The target was an ArnR1-like winged helix-turn-helix domain-containing protein from Candidatus Bathyarchaeota.

Target sequence: MTGKRSEFEVVADILRAAALGSKESEVMAGCGLDREAFEKYMPAMVVLKLVSVEKEEGENFYRTTSRGLEFLRFYHGLKWLLWGKKFDFLLINILTRLKKDRHPYYVR

Starting antibody Fv, numbered sequentially along each chain: VH: QVQLQQPGAELVKPGASVKLSCKASGYNITNFEMHWVKQRPGRGLEWIGRILPEFGITAYNEKFKSKATLTVDKPSSTAYMALSSLTSADSAVYYCARNGDDDYLSFHYWGQGTTLTVSS VL: QAVVTQESALTTSPGETVTLTCRSSTGAVTTSKYVNWVQEKPDHLFTGLIGGTNNRLPGVPARFSGSLIGDKAALTITGGQTEDEAIYFCALQYDKQFVFGGGTKLTVL

Backbone model:
Amino acid sequence: MTGKRSEFEVVADILRAAALGSKESEVMAGCGLDREAFEKYMPAMVVLKLVSVEKEEGENFYRTTSRGLEFLRFYHGLKWLLWGKKFDFLLINILTRLKKDRHPYYVR
Amino acid sequence: QVQLQQPGAELVKPGASVKLSCKASGYNITNFEMHWVKQRPGRGLEWIGRILPEFGITAYNEKFKSKATLTVDKPSSTAYMALSSLTSADSAVYYCARNGDDDYLSFHYWGQGTTLTVSS
Amino acid sequence: QAVVTQESALTTSPGETVTLTCRSSTGAVTTSKYVNWVQEKPDHLFTGLIGGTNNRLPGVPARFSGSLIGDKAALTITGGQTEDEAIYFCALQYDKQFVFGGGTKLTVL
């Protein structure tokens, strides 16, 4: 169950769980997702190309894409802004510059 | 230009620990996976583990889980692999390798390797 | 643990097409294994060639291609050249881990 997590927090949890590639069952267990919650988030994340999917031995295998890692970096920066106070605006500026520098390096 | 710089050699005694370095230049070390690979003569390549530095996410070959620890020092743009409780079986050339720019995971760029000798 | 098997050695001639294979002990090699091909030249000079089964990495000559053939992954060198003499390793992803094959020494006469 997603309980008291925000929708972005659930998305971030999925992106972390699938960052190196994970079976469907591992993602669900690692993120505390029942079937209903998994079906709410994962298909949309695949359509948005935040996560890729491959079939492996009768089970889906999910892997966070470079677009998904970028989403996670921006989410992390936003959390820092809300909780890390004065230094967060510098982090946002750095992340904005890294995103521009990474466009030639990341293919979507 | 992407470069991964490793020291050429390390000489250590059995039972000690060592921290092998891999200094990255030409890109932001936090934006890519770093892999570590062991090569011994006649034994091919053994994958040790990988790290996604921004988030500290790691995976290890089961054989190396109690032997190796992967970290990254972001300010120095350096990846590290610590090896503990060294024995002669740990004598090998150790490589760091970065994935490619695409989502197609790869061992694209390689360091020159560090020859670790564990000897009395 | 999974075992990845490659031909130990192959011989070709300049201009010829040669195919190296990579077999998994767990069954057919699929795209979910994220096949990678790596070239080792003398003095421990490693270069990535192919990632994700068939995706040629930037800077890799067009004569190198990756594919799945039957139950195996394959690296095909179309019109091989003398500088292609090297050891070629494949790596397969199982879950979050990679396993390298034993390597194929390609000789170009």

All structures and changes in binding reported here were computed, not measured.

## Heavy-chain Leu105Gly

With heavy-chain Leu105Gly, the binder was predicted to bind less tightly, and the starting design remained the running best. This CDR-H3 leucine had rested against target Arg63, and the glycine variant could not be placed reliably. Removing the side chain probably cost that packing and may have loosened the loop.

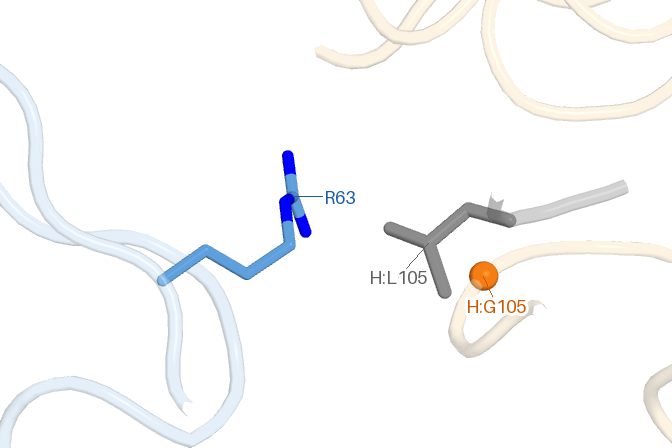
Heavy-chain Leu105Gly beside target Arg63, with the old side chain in gray, the new in orange and target residues in blue. Only one of the repeated predictions is pictured each time, with dashes for its possible hydrogen bonds; the discussion ignores those that don't recur across predictions.

## Light-chain Thr31Leu

Light-chain Thr31Leu decreased predicted affinity relative to the running best and was dropped. The CDR-L1 threonine had hydrogen-bonded to Glu54 on a target strand. The variant's pose was uncertain, but leucine has no hydroxyl to offer a carboxylate, which may explain the decline.

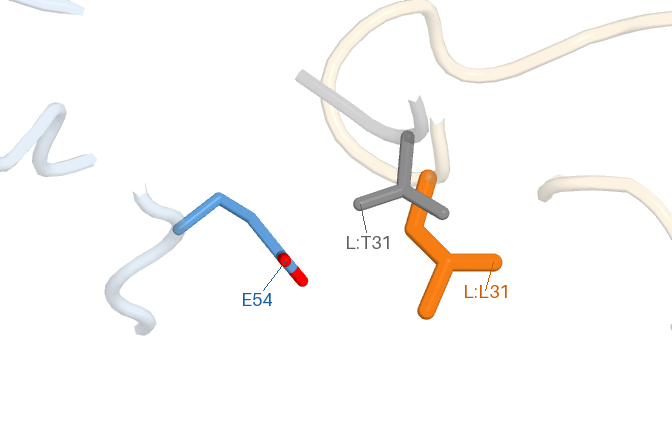
Light-chain Thr31Leu beside target Glu54.

## Heavy-chain Glu54Asp/light-chain Lys33Arg

Once heavy-chain Glu54Asp/light-chain Lys33Arg was made, the modelled interaction was strengthened, and both mutations entered the running best. In CDR-H2, Glu54 had only grazed target Arg73 and His76, whereas the shorter aspartate packed against Arg73 and formed a salt bridge with it. In CDR-L1, Lys33 had paired with target Glu56, but the arginine found no stable partner in this model. The new salt bridge was a plausible source of the gain, although neither mutation was tested alone.

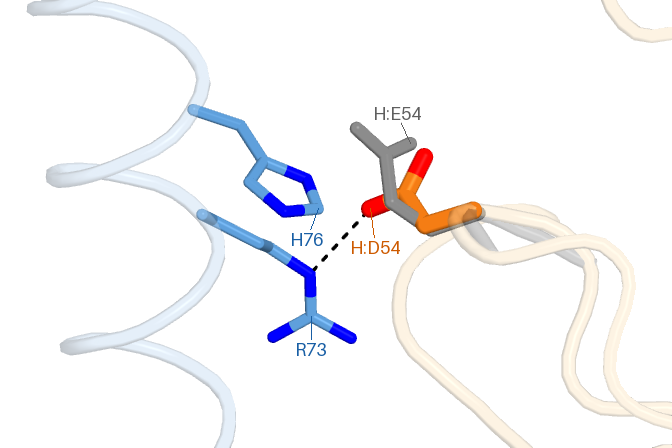
Heavy-chain Glu54Asp near target Arg73 and His76.

## Light-chain Gln93Arg

Under light-chain Gln93Arg, predicted affinity went down sharply, and the glutamine stayed. From CDR-L3, it had hydrogen-bonded to target Arg63 and the backbone of target Leu20. No dependable pose emerged for the variant. An arginine side chain cannot accept a hydrogen bond from Arg63 and may have repelled it in this arrangement.

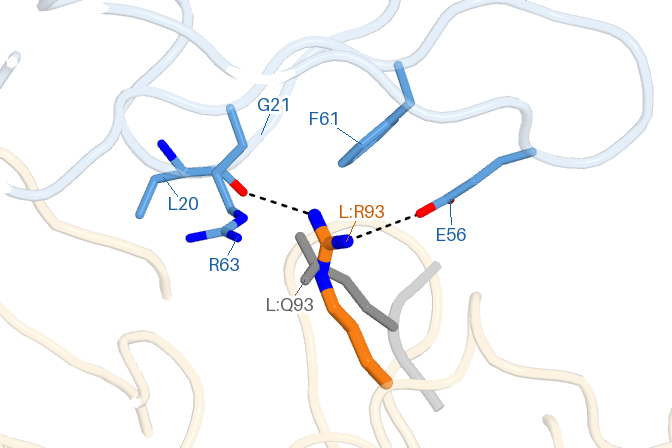
Light-chain Gln93Arg among target Leu20, Gly21, Glu56, Phe61 and Arg63.

## Heavy-chain Asn31Arg

With heavy-chain Asn31Arg, affinity was expected to increase, and this variant became the running best. The CDR-H1 asparagine had scarcely reached target Arg73. Arginine formed a salt bridge with Glu70 on the same target helix, packed against Arg73 and hydrogen-bonded to it through its own backbone. These gains apparently outweighed having two positive charges close together.

Elsewhere, heavy-chain Leu105 regained its packing against target Arg63, while light-chain Tyr34 lost its own. Heavy-chain Arg50 and light-chain Gln93 both lost hydrogen bonds to the target Leu20 backbone.

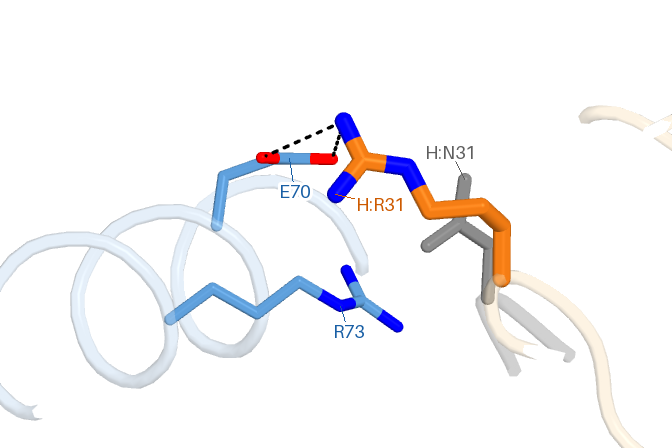
Heavy-chain Asn31Arg with target Glu70 and Arg73.

## Heavy-chain Phe55Asn

Within the heavy chain, Phe55Asn greatly decreased predicted affinity and was discarded. The CDR-H2 ring had lain across Leu69, Leu72 and Arg73 of the target helix. The variant could not be positioned with confidence, but a small polar amide would be a poor cover for this largely nonpolar patch.

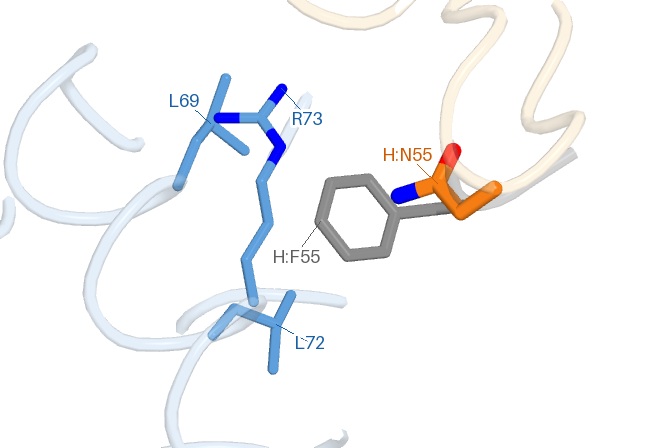
Heavy-chain Phe55Asn laid onto the earlier pose, with target Leu69, Leu72 and Arg73.

## Heavy-chain Leu105Val

With heavy-chain Leu105Val, the binder appeared to bind less tightly in the model, so leucine was retained. Valine only brushed target Arg63, where leucine had packed against it. Heavy-chain Arg50 recovered its hydrogen bond to the target Leu20 backbone and heavy-chain Ile57 met target Arg16, without compensating. As with glycine, the side chain seemed too short.

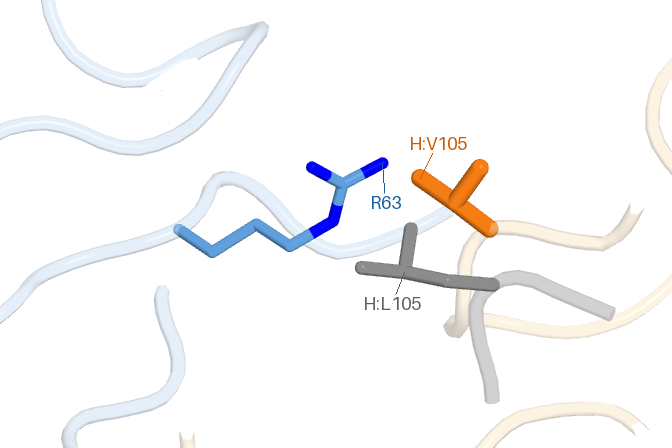
Heavy-chain Leu105Val beside target Arg63.

## Heavy-chain Asp103Leu

Heavy-chain Asp103Leu lowered computed affinity far below the running best and was not kept. The CDR-H3 aspartate had packed against target Thr65 and Ser66 and hydrogen-bonded to both the side chain and backbone of Ser66. Leucine kept a backbone hydrogen bond to target Arg63 and lay against Thr65 and Leu69, but lost Ser66 entirely. Heavy-chain Leu105 also left Arg63.

New polar contacts from heavy-chain Glu33, Arg50 and Phe55 did not rescue the variant. Ser66, near the start of a helix, probably needed a hydrogen-bond acceptor more than a nonpolar neighbor.

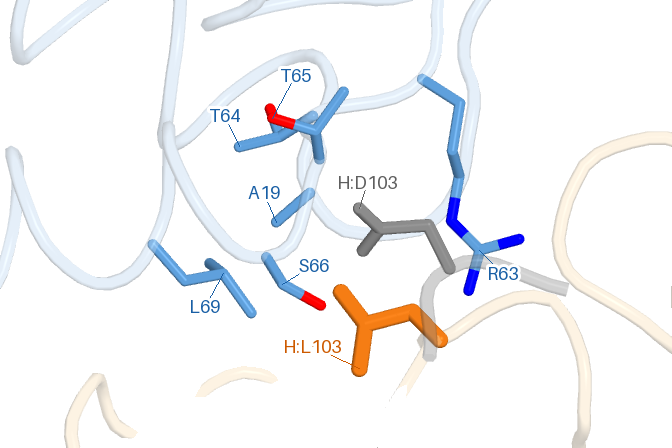
Heavy-chain Asp103Leu near target Arg63, Thr65, Ser66 and Leu69, with the old binder laid onto the new pose.

## Heavy-chain Leu105Asp

Once heavy-chain Leu105Asp was made, the predicted interaction was badly undermined, and leucine again stayed. Its packing against target Arg63 gave way to an unresolved pose, even though aspartate could in principle pair with arginine. Together with glycine and valine, this suggested that the position needed nonpolar bulk and reach more than an opposite charge.

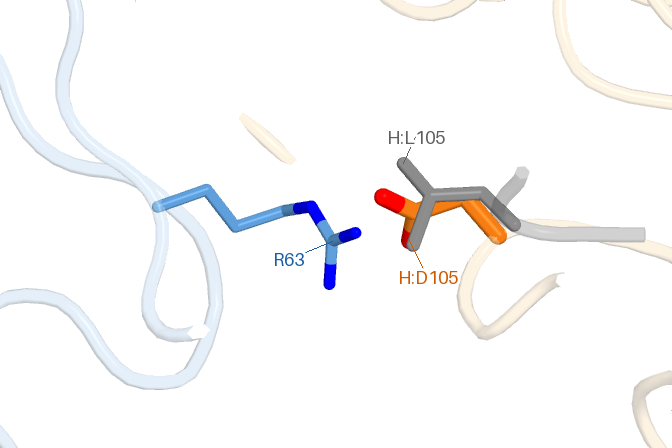
Heavy-chain Leu105Asp laid onto the earlier pose, beside target Arg63.

## Light-chain Arg33Tyr

Under light-chain Arg33Tyr, computed affinity fell steeply, and the mutation was dropped. In the running best, Arg33 by now formed a salt bridge with target Glu56, as the original lysine had. The tyrosine variant had no trustworthy pose. A neutral ring probably could not replace a positive charge facing this acidic stretch.

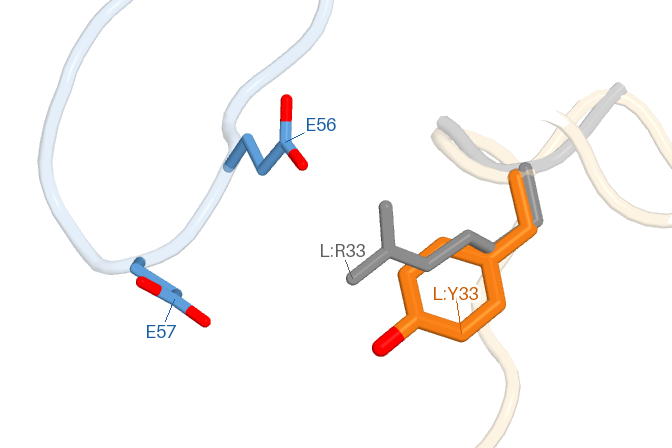
Light-chain Arg33Tyr laid onto the earlier pose, with target Glu56 and Glu57.

## Light-chain Gln93Arg on the Asn31Arg background

When light-chain Gln93Arg was tried again, affinity was predicted to increase, and the variant became the running best. Gln93 now made only glancing contact with target Leu20 and Phe61. Arginine formed a salt bridge with target Glu56 and packed against Phe61. Light-chain Ser32 also met Glu56, and heavy-chain Arg50 regained its bond to the Leu20 backbone.

The two attempts differed in sequence only by heavy-chain Asn31Arg. With the glutamine's hydrogen bonds already gone, replacing it presumably cost little.

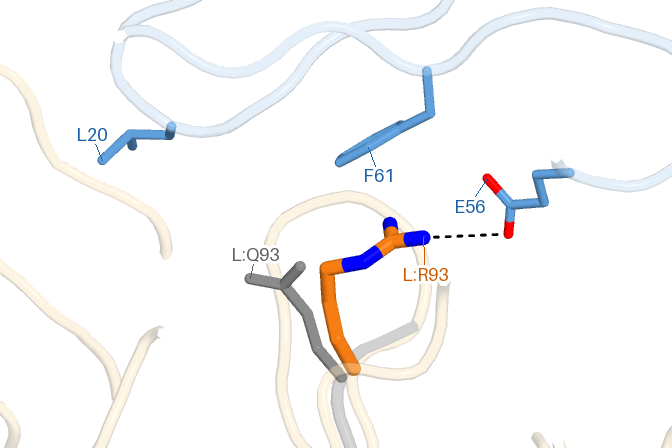
Light-chain Gln93Arg with target Leu20, Glu56 and Phe61.

## Light-chain Lys96Arg

Within the light chain, Lys96Arg markedly decreased predicted affinity and was set aside. The CDR-L3 lysine had packed against target Leu20, hydrogen-bonded to the Gly21 backbone and formed a salt bridge with Glu26. The variant's placement was unreliable. Since the charge was unchanged, the broader guanidinium group may have fitted poorly against this target loop.

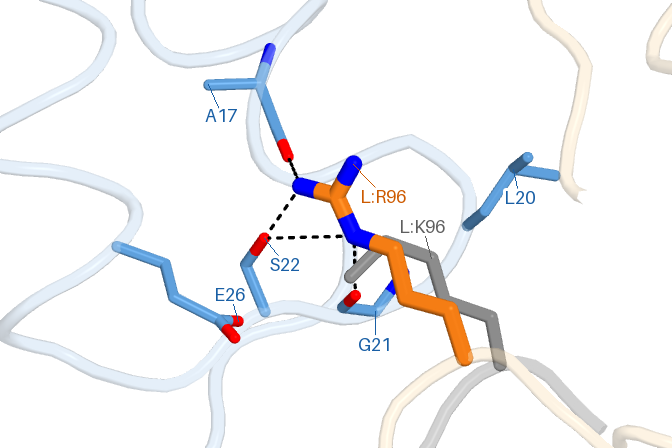
Light-chain Lys96Arg among target Ala17, Leu20, Gly21, Ser22 and Glu26.

## Heavy-chain Arg31Leu

With heavy-chain Arg31Leu, the binder was predicted to bind far less tightly, so arginine was kept. It had bridged to target Glu70 and lain against Arg73, whereas the leucine variant settled into no convincing pose. Neither leucine nor the original asparagine could supply that salt bridge, which pointed to the value of a long, positive side chain.

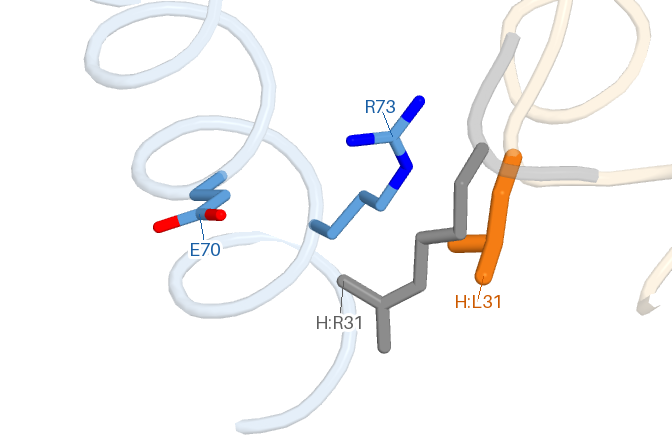
Heavy-chain Arg31Leu with target Glu70 and Arg73.

## Heavy-chain Thr30Glu

Heavy-chain Thr30Glu roughly matched the running best in predicted affinity and was not carried forward. Both threonine and glutamate sat at the fringe of target Arg73, so the added charge in CDR-H1 gained no salt bridge. Neighboring heavy-chain Arg31 lost its backbone hydrogen bond to Arg73, with little apparent effect.

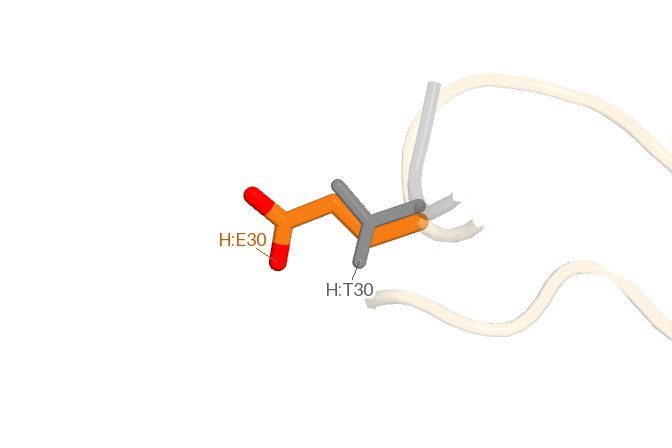
Heavy-chain Thr30Glu, with no target residue close enough to be drawn.

## Heavy-chain Ile57Leu

Once heavy-chain Ile57Leu was made, the computed interaction was strengthened, giving a new running best. Both isomers packed against target Leu20 from CDR-H2, so that contact did not explain the gain. The heavy-chain Phe55 backbone gained a hydrogen bond to target Arg16, and heavy-chain Asp103 gained a salt bridge with target Arg63, while light-chain Arg33 lost one with target Glu57. The different branching may have let the loops settle more favorably.

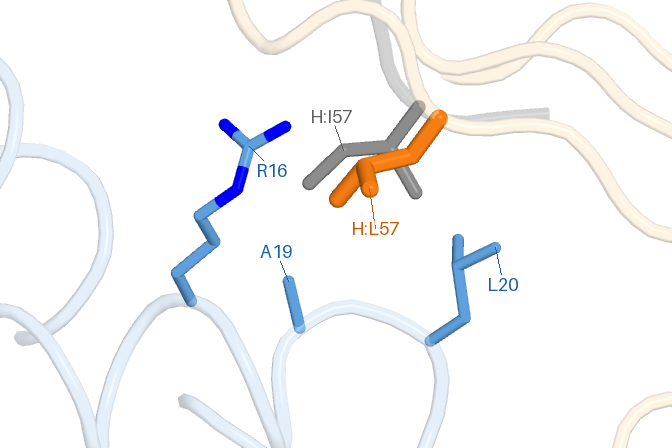
Heavy-chain Ile57Leu near target Arg16, Ala19 and Leu20.

## Heavy-chain Asp102Pro

Under heavy-chain Asp102Pro, predicted affinity held about steady, and the running best was unchanged. The CDR-H3 aspartate had made no lasting target contact. Proline packed against target Ser66, and its backbone hydrogen-bonded to Arg63. Light-chain Arg33 and Tyr34 also gained polar contacts with target Glu57 and Arg63, respectively. However, heavy-chain Leu52 left target Leu69, and heavy-chain Asp103 lost its Arg63 salt bridge and Thr65 packing. Gains and losses seemed to cancel.

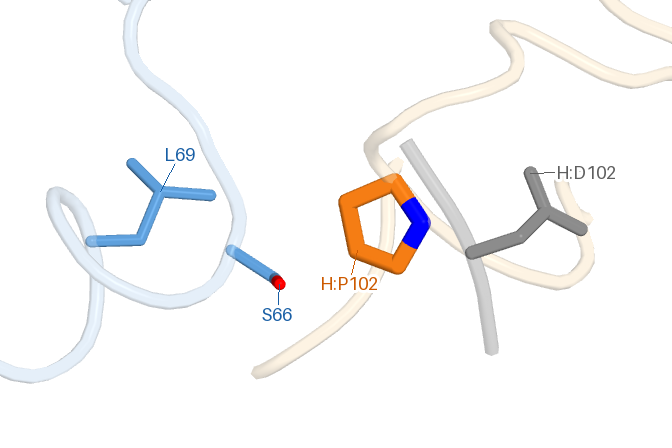
Heavy-chain Asp102Pro near target Ser66 and Leu69, with the old binder laid onto the new pose.

## What the predictions favored

The overall best design carried heavy-chain Asn31Arg/Glu54Asp/Ile57Leu and light-chain Lys33Arg/Gln93Arg. It was predicted to bind far more tightly than the starting design, with a confidently modelled interface.

Final sequence: VH: QVQLQQPGAELVKPGASVKLSCKASGYNITRFEMHWVKQRPGRGLEWIGRILPDFGLTAYNEKFKSKATLTVDKPSSTAYMALSSLTSADSAVYYCARNGDDDYLSFHYWGQGTTLTVSS VL: QAVVTQESALTTSPGETVTLTCRSSTGAVTTSRYVNWVQEKPDHLFTGLIGGTNNRLPGVPARFSGSLIGDKAALTITGGQTEDEAIYFCALRYDKQFVFGGGTKLTVL

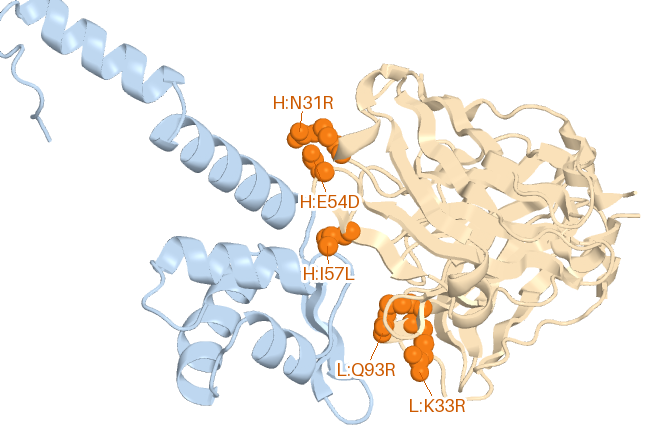
The final complex, with the target pale blue, the binder pale orange and side chains that differ from the start as orange spheres.

Along the target helix, the predictions favored heavy-chain Arg31 opposite Glu70, Asp54 beside Arg73 and the Phe55 ring over Leu69 and Leu72. Target Ser66 suited the hydrogen-bonding carboxylate of heavy-chain Asp103, while target Arg63 and Leu20 suited leucines at heavy-chain 105 and 57.

At the acidic target strand, they favored a hydrogen-bond donor at light-chain 31 for Glu54 and positive charges at light-chain 33 and 93 for Glu56. Arg93 helped only after the glutamine there had lost its hydrogen bonds. The site around target Gly21 and Glu26 preferred lysine to arginine at light-chain 96.

The predictions argued against shrinking the nonpolar contacts or making them polar, and against replacing paired charges or hydrogen-bonding groups with hydrophobic side chains. Mutations at the periphery, at heavy-chain 30 and 102, brought no net gain.